Reshaping a nanobody against a HicB family protein

The starting design is a nanobody that rests all three binding loops, CDR1 to CDR3, on strands and loops of a HicB family protein from unclassified Bosea.

Target: MQFVAVIEKEPRSLYGGWFPDVPGAISVGTTLDECVASARSSLLAWAVDALAQGERLPSARALQEIQADRDVKAARKRGAVFVAVPLKLWG

Starting nanobody: QVQLQESGGGLVQAGGSLRLSCAASGTDFSLLYMGWYRQAPGKEREFVAAIMWSGRTFYADSVKGRFTISRDNAKNTVYLQMNSLKPEDTAVYYCAVITGGLITGRGTDYWGQGTQVTVSS

Here is the predicted structure of the unmutated complex.
């Protein structure tokens, strides 16, 4: 399953990422690639903790579905990059 | 280096309000995510609230509707307005510049020294 990350660059510094469908997961990086790697790790850590507490994982919406969200539209106007981030729980 | 200075903690009766502040100072650094964690005696540190530089907010379920996080980017300061306080909110509240996992705070390098909030019944 894949969750879409919204990645934005603060003009003076770093990339920051968040997931419309996973409010508890965020990411940071000095480059886009590092921020995506951070997003993978944060998503996994969040999912492991959620399942350990007996919670269900949220639905993973496709890019076209999340773009209707007000927060996502605002981020898109600021030049956000959208990345599909896989969640791999086996292993 | 980043230094974080919390203020606004104290003793308050249940149902009351407090406003915490955290000013960030130091050399050139990014304030992408700032937020608050808390730790009660004998418990693990838990996430309370965070705010992105763009204004997007994140809250623990236990504080939604009661706590409001905000920031002033010109002052590099984050605020936590705590309303309808309960005895369960009693903890040391830590400000952080969040660089790791939001829920656990693991990987986060910059923490304040903490400010005590005590809510009496």
């Amino acid at each position: 399953m894949q969750f879409v990350a919204v990645i934005e660059k603060e003009p003076r510094s770093l990339y920051g990422g968040w997931f419309p469908d996973v409010p508890g997961a965020i990411s940071v990086g000095t480059t886009l690639d590092e921020c995506v790697a951070s997003a993978r790790s944060s998503l996994l850590a969040w999912a492991v903790d959620a399942l350990a507490q007996g919670e269900r994982l949220p639905s993973a919406r496709a890019l076209q579905e999340i773009q209707a969200d007000r927060d996502v539209k605002a981020a898109r106007k600021r030049g956000a990059v959208f990345v599909a981030v896989p969640l791999k729980l086996w292993g | 280096q980043v230094q974080l200075q919390e203020s606004g903690g104290g003793l308050v009766q249940a149902g009351g309000s407090l406003r915490l502040s955290c000013a960030a100072s130091g050399t050139d650094f990014s304030l992408l995510y700032m937020g608050w964690y808390r730790q009660a005696p004998g418990k693990e540190r838990e996430f309370v609230a965070a705010i992105m530089w763009s204004g997007r907010t994140f809250y623990a379920d236990s504080v939604k509707g009661r706590f409001t996080i905000s920031r002033d980017n010109a002052k590099n300061t984050v605020y936590l307005q705590m309303n309808s306080l309960k005895p369960e909110d009693t903890a040391v509240y830590y400000c952080a510049v969040i660089t790791g996992g939001l829920i656990t705070g693991r990987g986060t390098d910059y923490w304040g020294q903490g400010t005590q909030v005590t809510v009496s019944s």

CDR1 lies near target Leu14 and Val28, CDR2 near target Glu8 and Trp18, and CDR3 near target Gly24 and Ile26. Numbering is sequential along each chain, without an antibody scheme. All structures and binding effects here are computed rather than measured. Each variant carries replacements in the parent, the best nanobody so far.

Binder Tyr33 packs against target Gly16, Ile26 and Val28 and hydrogen-bonds to the backbone of Gly17 and Ser27. What does p.Tyr33Arg do?

Prediction: It is predicted to be damaging, and no reliable pose emerges. A flexible, charged side chain probably suits this largely nonpolar patch less than a ring does.

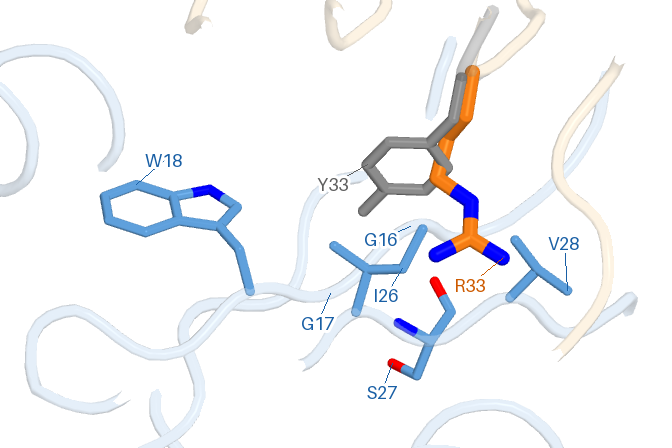
Replacement p.Tyr33Arg overlaid on the parent's pose, with the old side chain gray, the new orange, and target residues including Gly17 and Ile26 blue. Only one of the repeated predictions is pictured each time, with dashes for its possible hydrogen bonds; only those that persist from model to model count as bonds in the text.

What about p.Leu32Thr, p.Trp53Ala, p.Ser54Asp and p.Arg56Trp together? On the target, the leucine touches Glu10, Leu14 and Val28, the tryptophan spans Glu8 to Glu10, the serine grazes Glu8 and Arg78, and the arginine meets Trp18 and Asp71.

Prediction: A weaker binder is expected, with uncertain placement. Lost packing or the lost salt bridge to target Asp71 could be responsible.

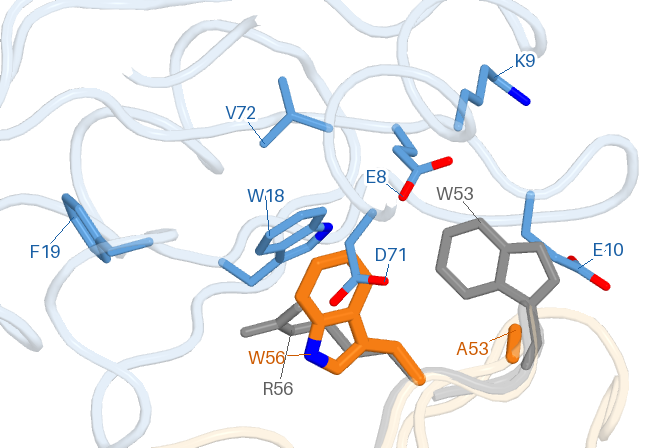
Replacements p.Arg56Trp and p.Trp53Ala overlaid on the parent's pose near target Glu8, Trp18 and Asp71.

Binder Leu32 contacts target Glu10, Leu14 and Val28. How does p.Leu32Pro fare?

Prediction: It is predicted to be highly advantageous and becomes the parent. Proline nestles against target Leu14, Tyr15, Gly16 and Val28, while binder Phe29 and Ser30 gain contacts around target Arg12, though a few others disappear. Its compact, rigid ring may settle CDR1 into a better-fitting shape.

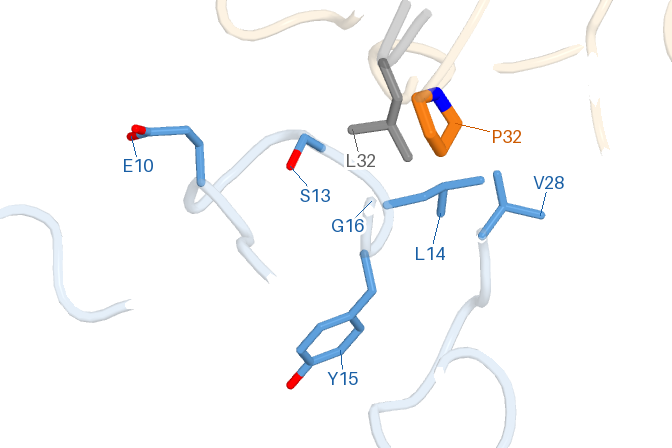
Replacement p.Leu32Pro beside target Leu14, Tyr15, Gly16 and Val28.

What follows from p.Tyr33Ser with p.Arg56Thr? The tyrosine engages target Gly17, Ile26 and Val28, and the arginine target Trp18 and Asp71.

Prediction: The pair is predicted to be severely damaging, leaving no dependable pose. Both short side chains probably fall short of those partners.

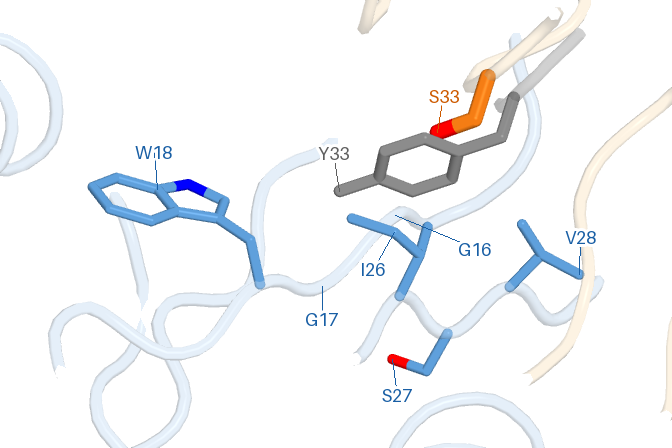
Replacement p.Tyr33Ser near target Gly17, Ile26 and Val28.

How do p.Ser30Thr, p.Pro32Thr, p.Gly100Pro and p.Ile103Val combine? On the target, the serine contacts Arg12 to Leu14, the proline covers Leu14 to Gly16 plus Val28, the glycine skims Ile26 and Ser42, and the isoleucine skims Gly24.

Prediction: This is expected to be a much weaker binder. It cannot be placed confidently, but removing one proline and adding another might distort both loops.

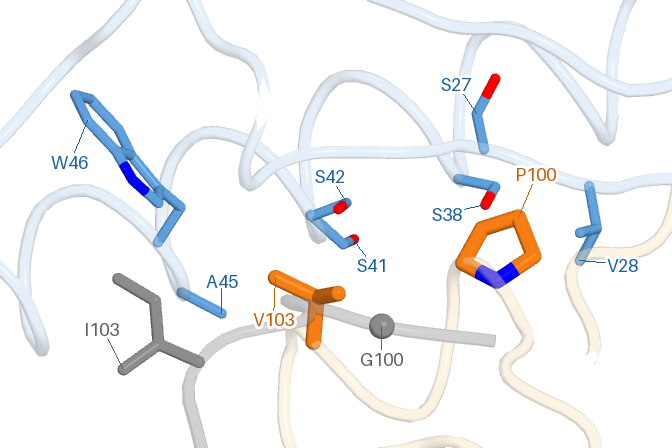
Replacements p.Ile103Val and p.Gly100Pro overlaid on the parent's pose near target Ser38, Ser42 and Trp46.

Binder Ser30 bonds through its backbone to target Arg12 and Leu14, while binder Gly101 brushes target Gly24 and Ser42. What comes of p.Ser30Ile with p.Gly101Asn?

Prediction: They are predicted to be tolerated, and the parent stays. Isoleucine keeps those bonds and adds packing on target Arg12, and asparagine hydrogen-bonds to target Asp49. Packing lost by binder Phe29 and Pro32 may offset these gains.

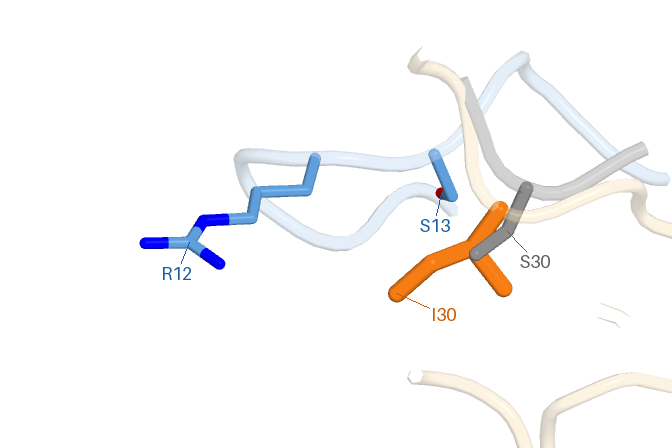
Replacement p.Ser30Ile beside target Arg12 and Ser13.

What about p.Asp28Trp, p.Arg56Tyr, p.Phe58Leu and p.Gly100Phe? On the target, the aspartate grazes Arg12, the arginine engages Trp18 and Asp71, the phenylalanine touches Pro23, and the glycine skims Ile26 and Ser42.

Prediction: The set is predicted to be damaging. Binder Phe100 reaches target Ser38 and Ser41, but binder Tyr56 keeps only target Trp18. Losing the salt bridge and some CDR1 contacts may outweigh the added packing.

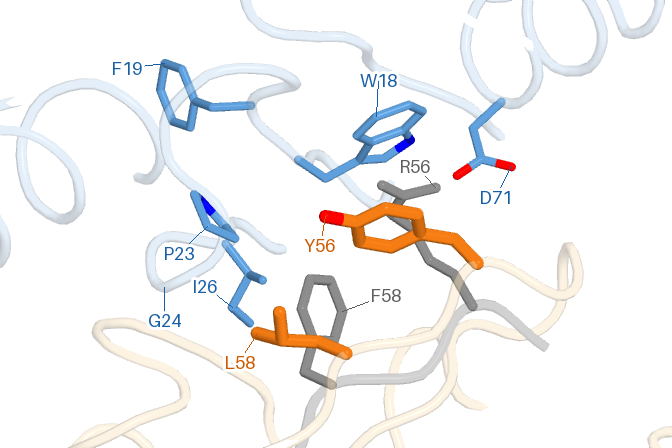
Replacements p.Arg56Tyr and p.Phe58Leu near target Trp18, Pro23 and Asp71.

Binder Trp53 lies against target Glu8, Lys9, Glu10 and Ser13 and hydrogen-bonds to the Leu14 backbone. What does p.Trp53His change?

Prediction: Binding is expected to be about equal, so the parent remains. Histidine keeps the hydrogen bond and both glutamate contacts, suggesting that a smaller ring suffices.

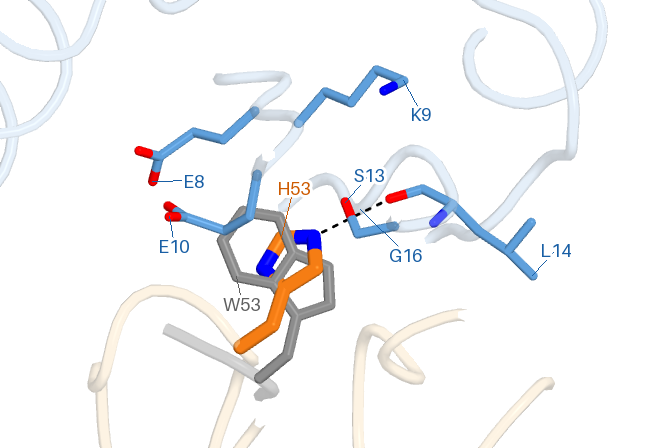
Replacement p.Trp53His beside target Glu8, Glu10 and Leu14.

How does p.Ile98Val with p.Ile103Arg fare? The first isoleucine rests on target Ile26, and the second hardly reaches target Gly24.

Prediction: The pair is predicted to be tolerated but is not carried forward. Valine retains its contact, and arginine forms salt bridges with target Asp49 and Glu55. Binder Arg106 loses its bridge to that aspartate, perhaps cancelling the benefit.

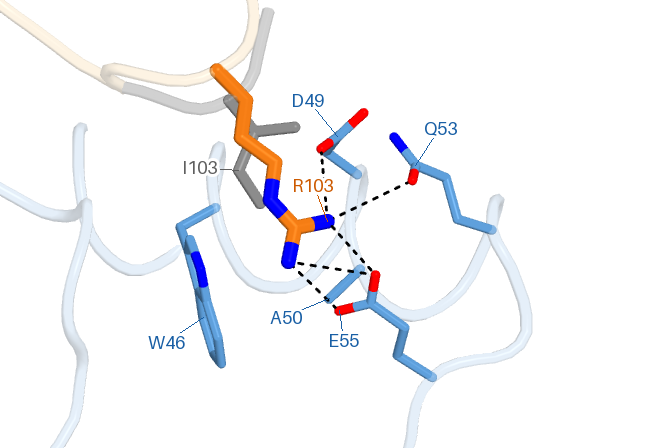
Replacement p.Ile103Arg near target Trp46, Asp49 and Glu55.

What results from p.Met52Phe, p.Thr99Ser, p.Gly101Asp and p.Leu102Ile? On the target, the methionine touches Glu8, Gly16 and Trp18, the threonine Val28, and the leucine Gly24 and Ile26, while the glycine brushes Gly24 and Ser42.

Prediction: The variant is expected to be a weaker binder. Binder Asp101 approaches target Asp49, and binder Ser99 makes only faint contact. Repulsion between the acids is a plausible contributor, though it is not tested alone.

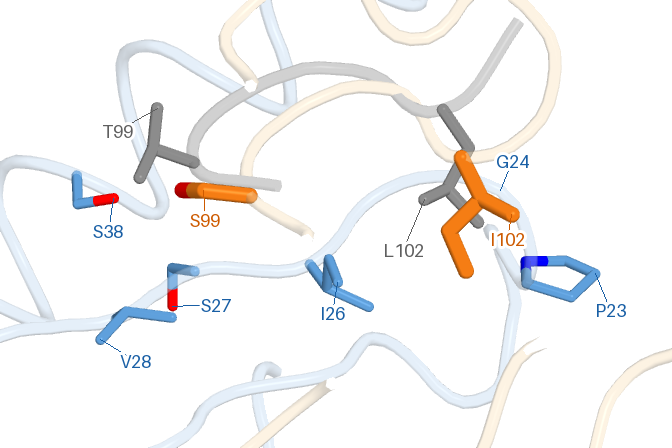
Replacements p.Leu102Ile and p.Thr99Ser near target Gly24, Ile26 and Val28.

Binder Phe58 sits on target Pro23, and binder Ile103 grazes target Gly24. What do p.Phe58Tyr and p.Ile103Asn do?

Prediction: A much stronger binder is expected, and it becomes the parent. Tyrosine stays on target Pro23, while asparagine packs against target Trp46. Reaching this helix may help, but the contacts do not fully explain so large a gain, and neither replacement can be credited alone.

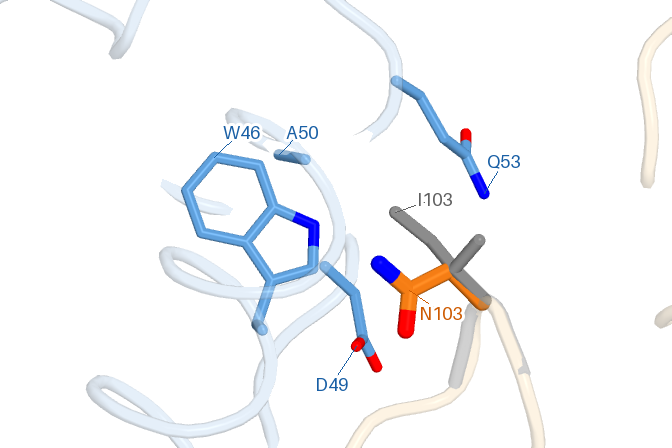
Replacement p.Ile103Asn beside target Trp46 and Asp49.

Binder Arg56 leans on target Trp18 and forms a salt bridge with Asp71. How does p.Arg56Met fare?

Prediction: It is predicted to be severely damaging. Methionine touches both partners but carries no charge, which points to the salt bridge as the important interaction.

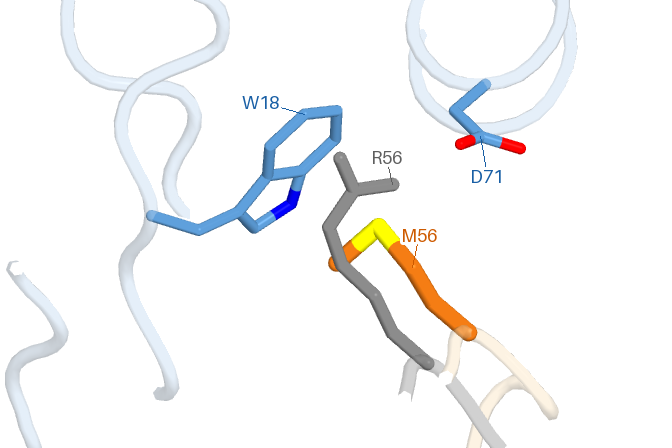
Replacement p.Arg56Met with target Trp18 and Asp71.

What about p.Met52Phe with p.Gly101Asn? The methionine now touches target Gly16 and Trp18, and the glycine skims target Gly24 and Ser42.

Prediction: Together they are predicted to be damaging. Phenylalanine adds target Glu8, and asparagine engages target Trp46 and Asp49. Binder Asn103 and Thr104 lose those same two partners, so the new asparagine may displace useful contacts.

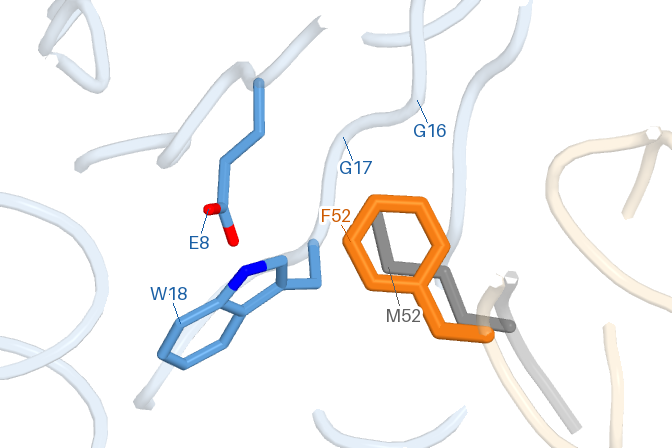
Replacement p.Met52Phe near target Glu8, Gly16 and Trp18.

How do p.Pro32Leu, p.Met52Phe, p.Leu102Ile and p.Asn103Leu combine? On the target, the proline covers Leu14 to Gly16 plus Val28, the methionine Gly16 and Trp18, the leucine Gly24 and Ile26, and the asparagine Trp46.

Prediction: The result is expected to be a much weaker binder. Binder Leu32 keeps only target Leu14, and the phenylalanine only target Trp18. The backbone bond to target Gly24 disappears, and binder Leu103 finds no steady partner. Thinner contact across all three loops probably explains the drop.

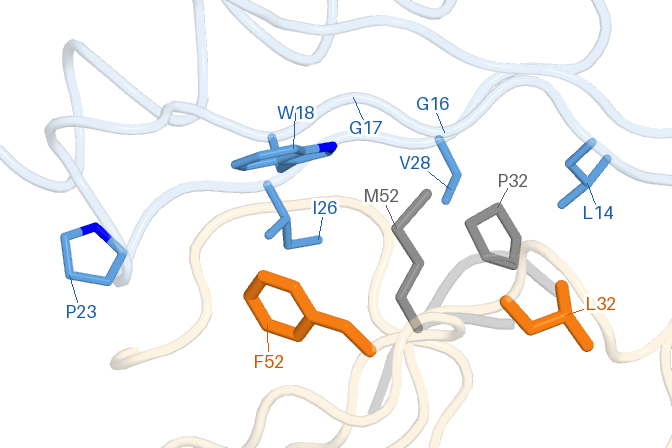
Replacements p.Pro32Leu and p.Met52Phe near target Leu14, Gly16 and Trp18.

What comes of p.Ser30Ile, p.Met52Phe, p.Thr99Ser and p.Thr108Ala? The serine contacts target Arg12 to Leu14, the methionine target Gly16 and Trp18, and the first threonine target Val28, while the second has no lasting partner.

Prediction: The set is predicted to be advantageous and becomes the parent. On the target, isoleucine adds packing on Arg12, phenylalanine reaches Glu8, and the serine's backbone hydrogen-bonds to Ser38. These gains may add up, but each of the three replacements also appears in variants that do not improve, so credit stays with the combination.

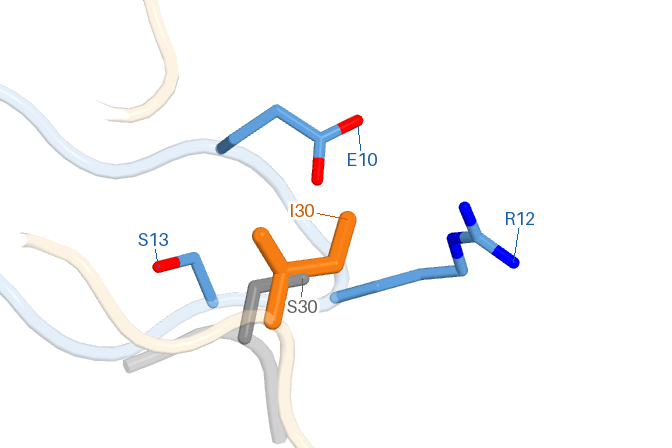
Replacement p.Ser30Ile near target Glu10, Arg12 and Ser13.

What about p.Phe29Ile, p.Tyr33Asn, p.Tyr58Trp and p.Ser99Met? On the target, the phenylalanine touches Leu14, the first tyrosine Gly17, Ile26 and Val28, the second Pro23 and Ile26, and the serine Val28 and Ser38.

Prediction: They are predicted to be severely damaging. Tryptophan gains contacts, but asparagine keeps only target Ile26, and the hydrogen bonds to target Gly17 and Ser38 vanish. Losing binder Tyr33 is a likely cause, given its other replacements.

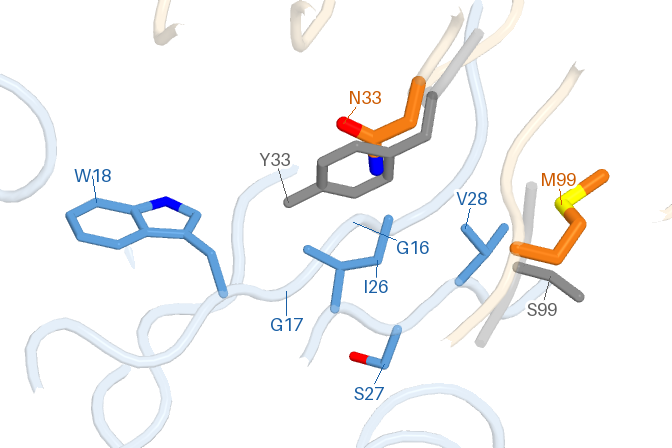
Replacements p.Tyr33Asn and p.Ser99Met near target Gly17, Ile26 and Val28.

The best design overall carries p.Ser30Ile, p.Leu32Pro, p.Met52Phe, p.Phe58Tyr, p.Thr99Ser, p.Ile103Asn and p.Thr108Ala. It has a confidently modelled interface and is expected to be a much stronger binder than the start.

Final nanobody: QVQLQESGGGLVQAGGSLRLSCAASGTDFILPYMGWYRQAPGKEREFVAAIFWSGRTYYADSVKGRFTISRDNAKNTVYLQMNSLKPEDTAVYYCAVISGGLNTGRGADYWGQGTQVTVSS

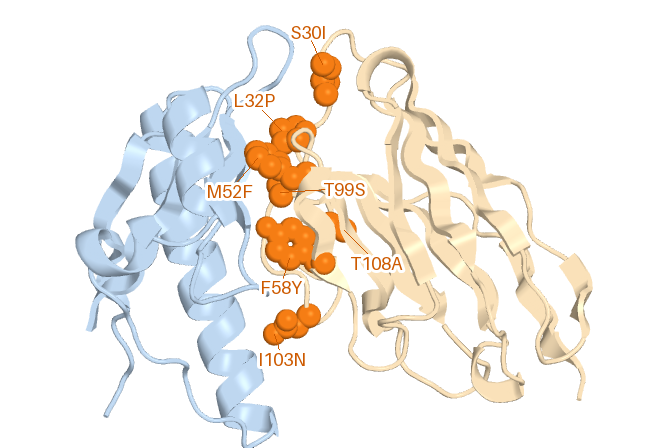
The final complex, with the target pale blue, the binder pale orange, and side chains that differ from the start as orange spheres.

Against this target, the predictions favor three binder residues most clearly. Pro32 fits compactly against target Leu14 and Val28. Tyr33 offers a ring to target Ile26 and Val28 and a hydrogen bond to the Gly17 backbone. Arg56 lies along target Trp18 and brings a positive charge to Asp71.

With support only from combinations, they also favor binder Ile30 and Ser99, aromatic Phe52 and Tyr58, and polar Asn103, with Leu102 retained against target Gly24 and Ile26. Binder position 53 accepts tryptophan or histidine. The predictions disfavor giving up the proline, placing short or charged side chains at 33, removing the charge at 56 and, less certainly, putting an acid at 101 near target Asp49.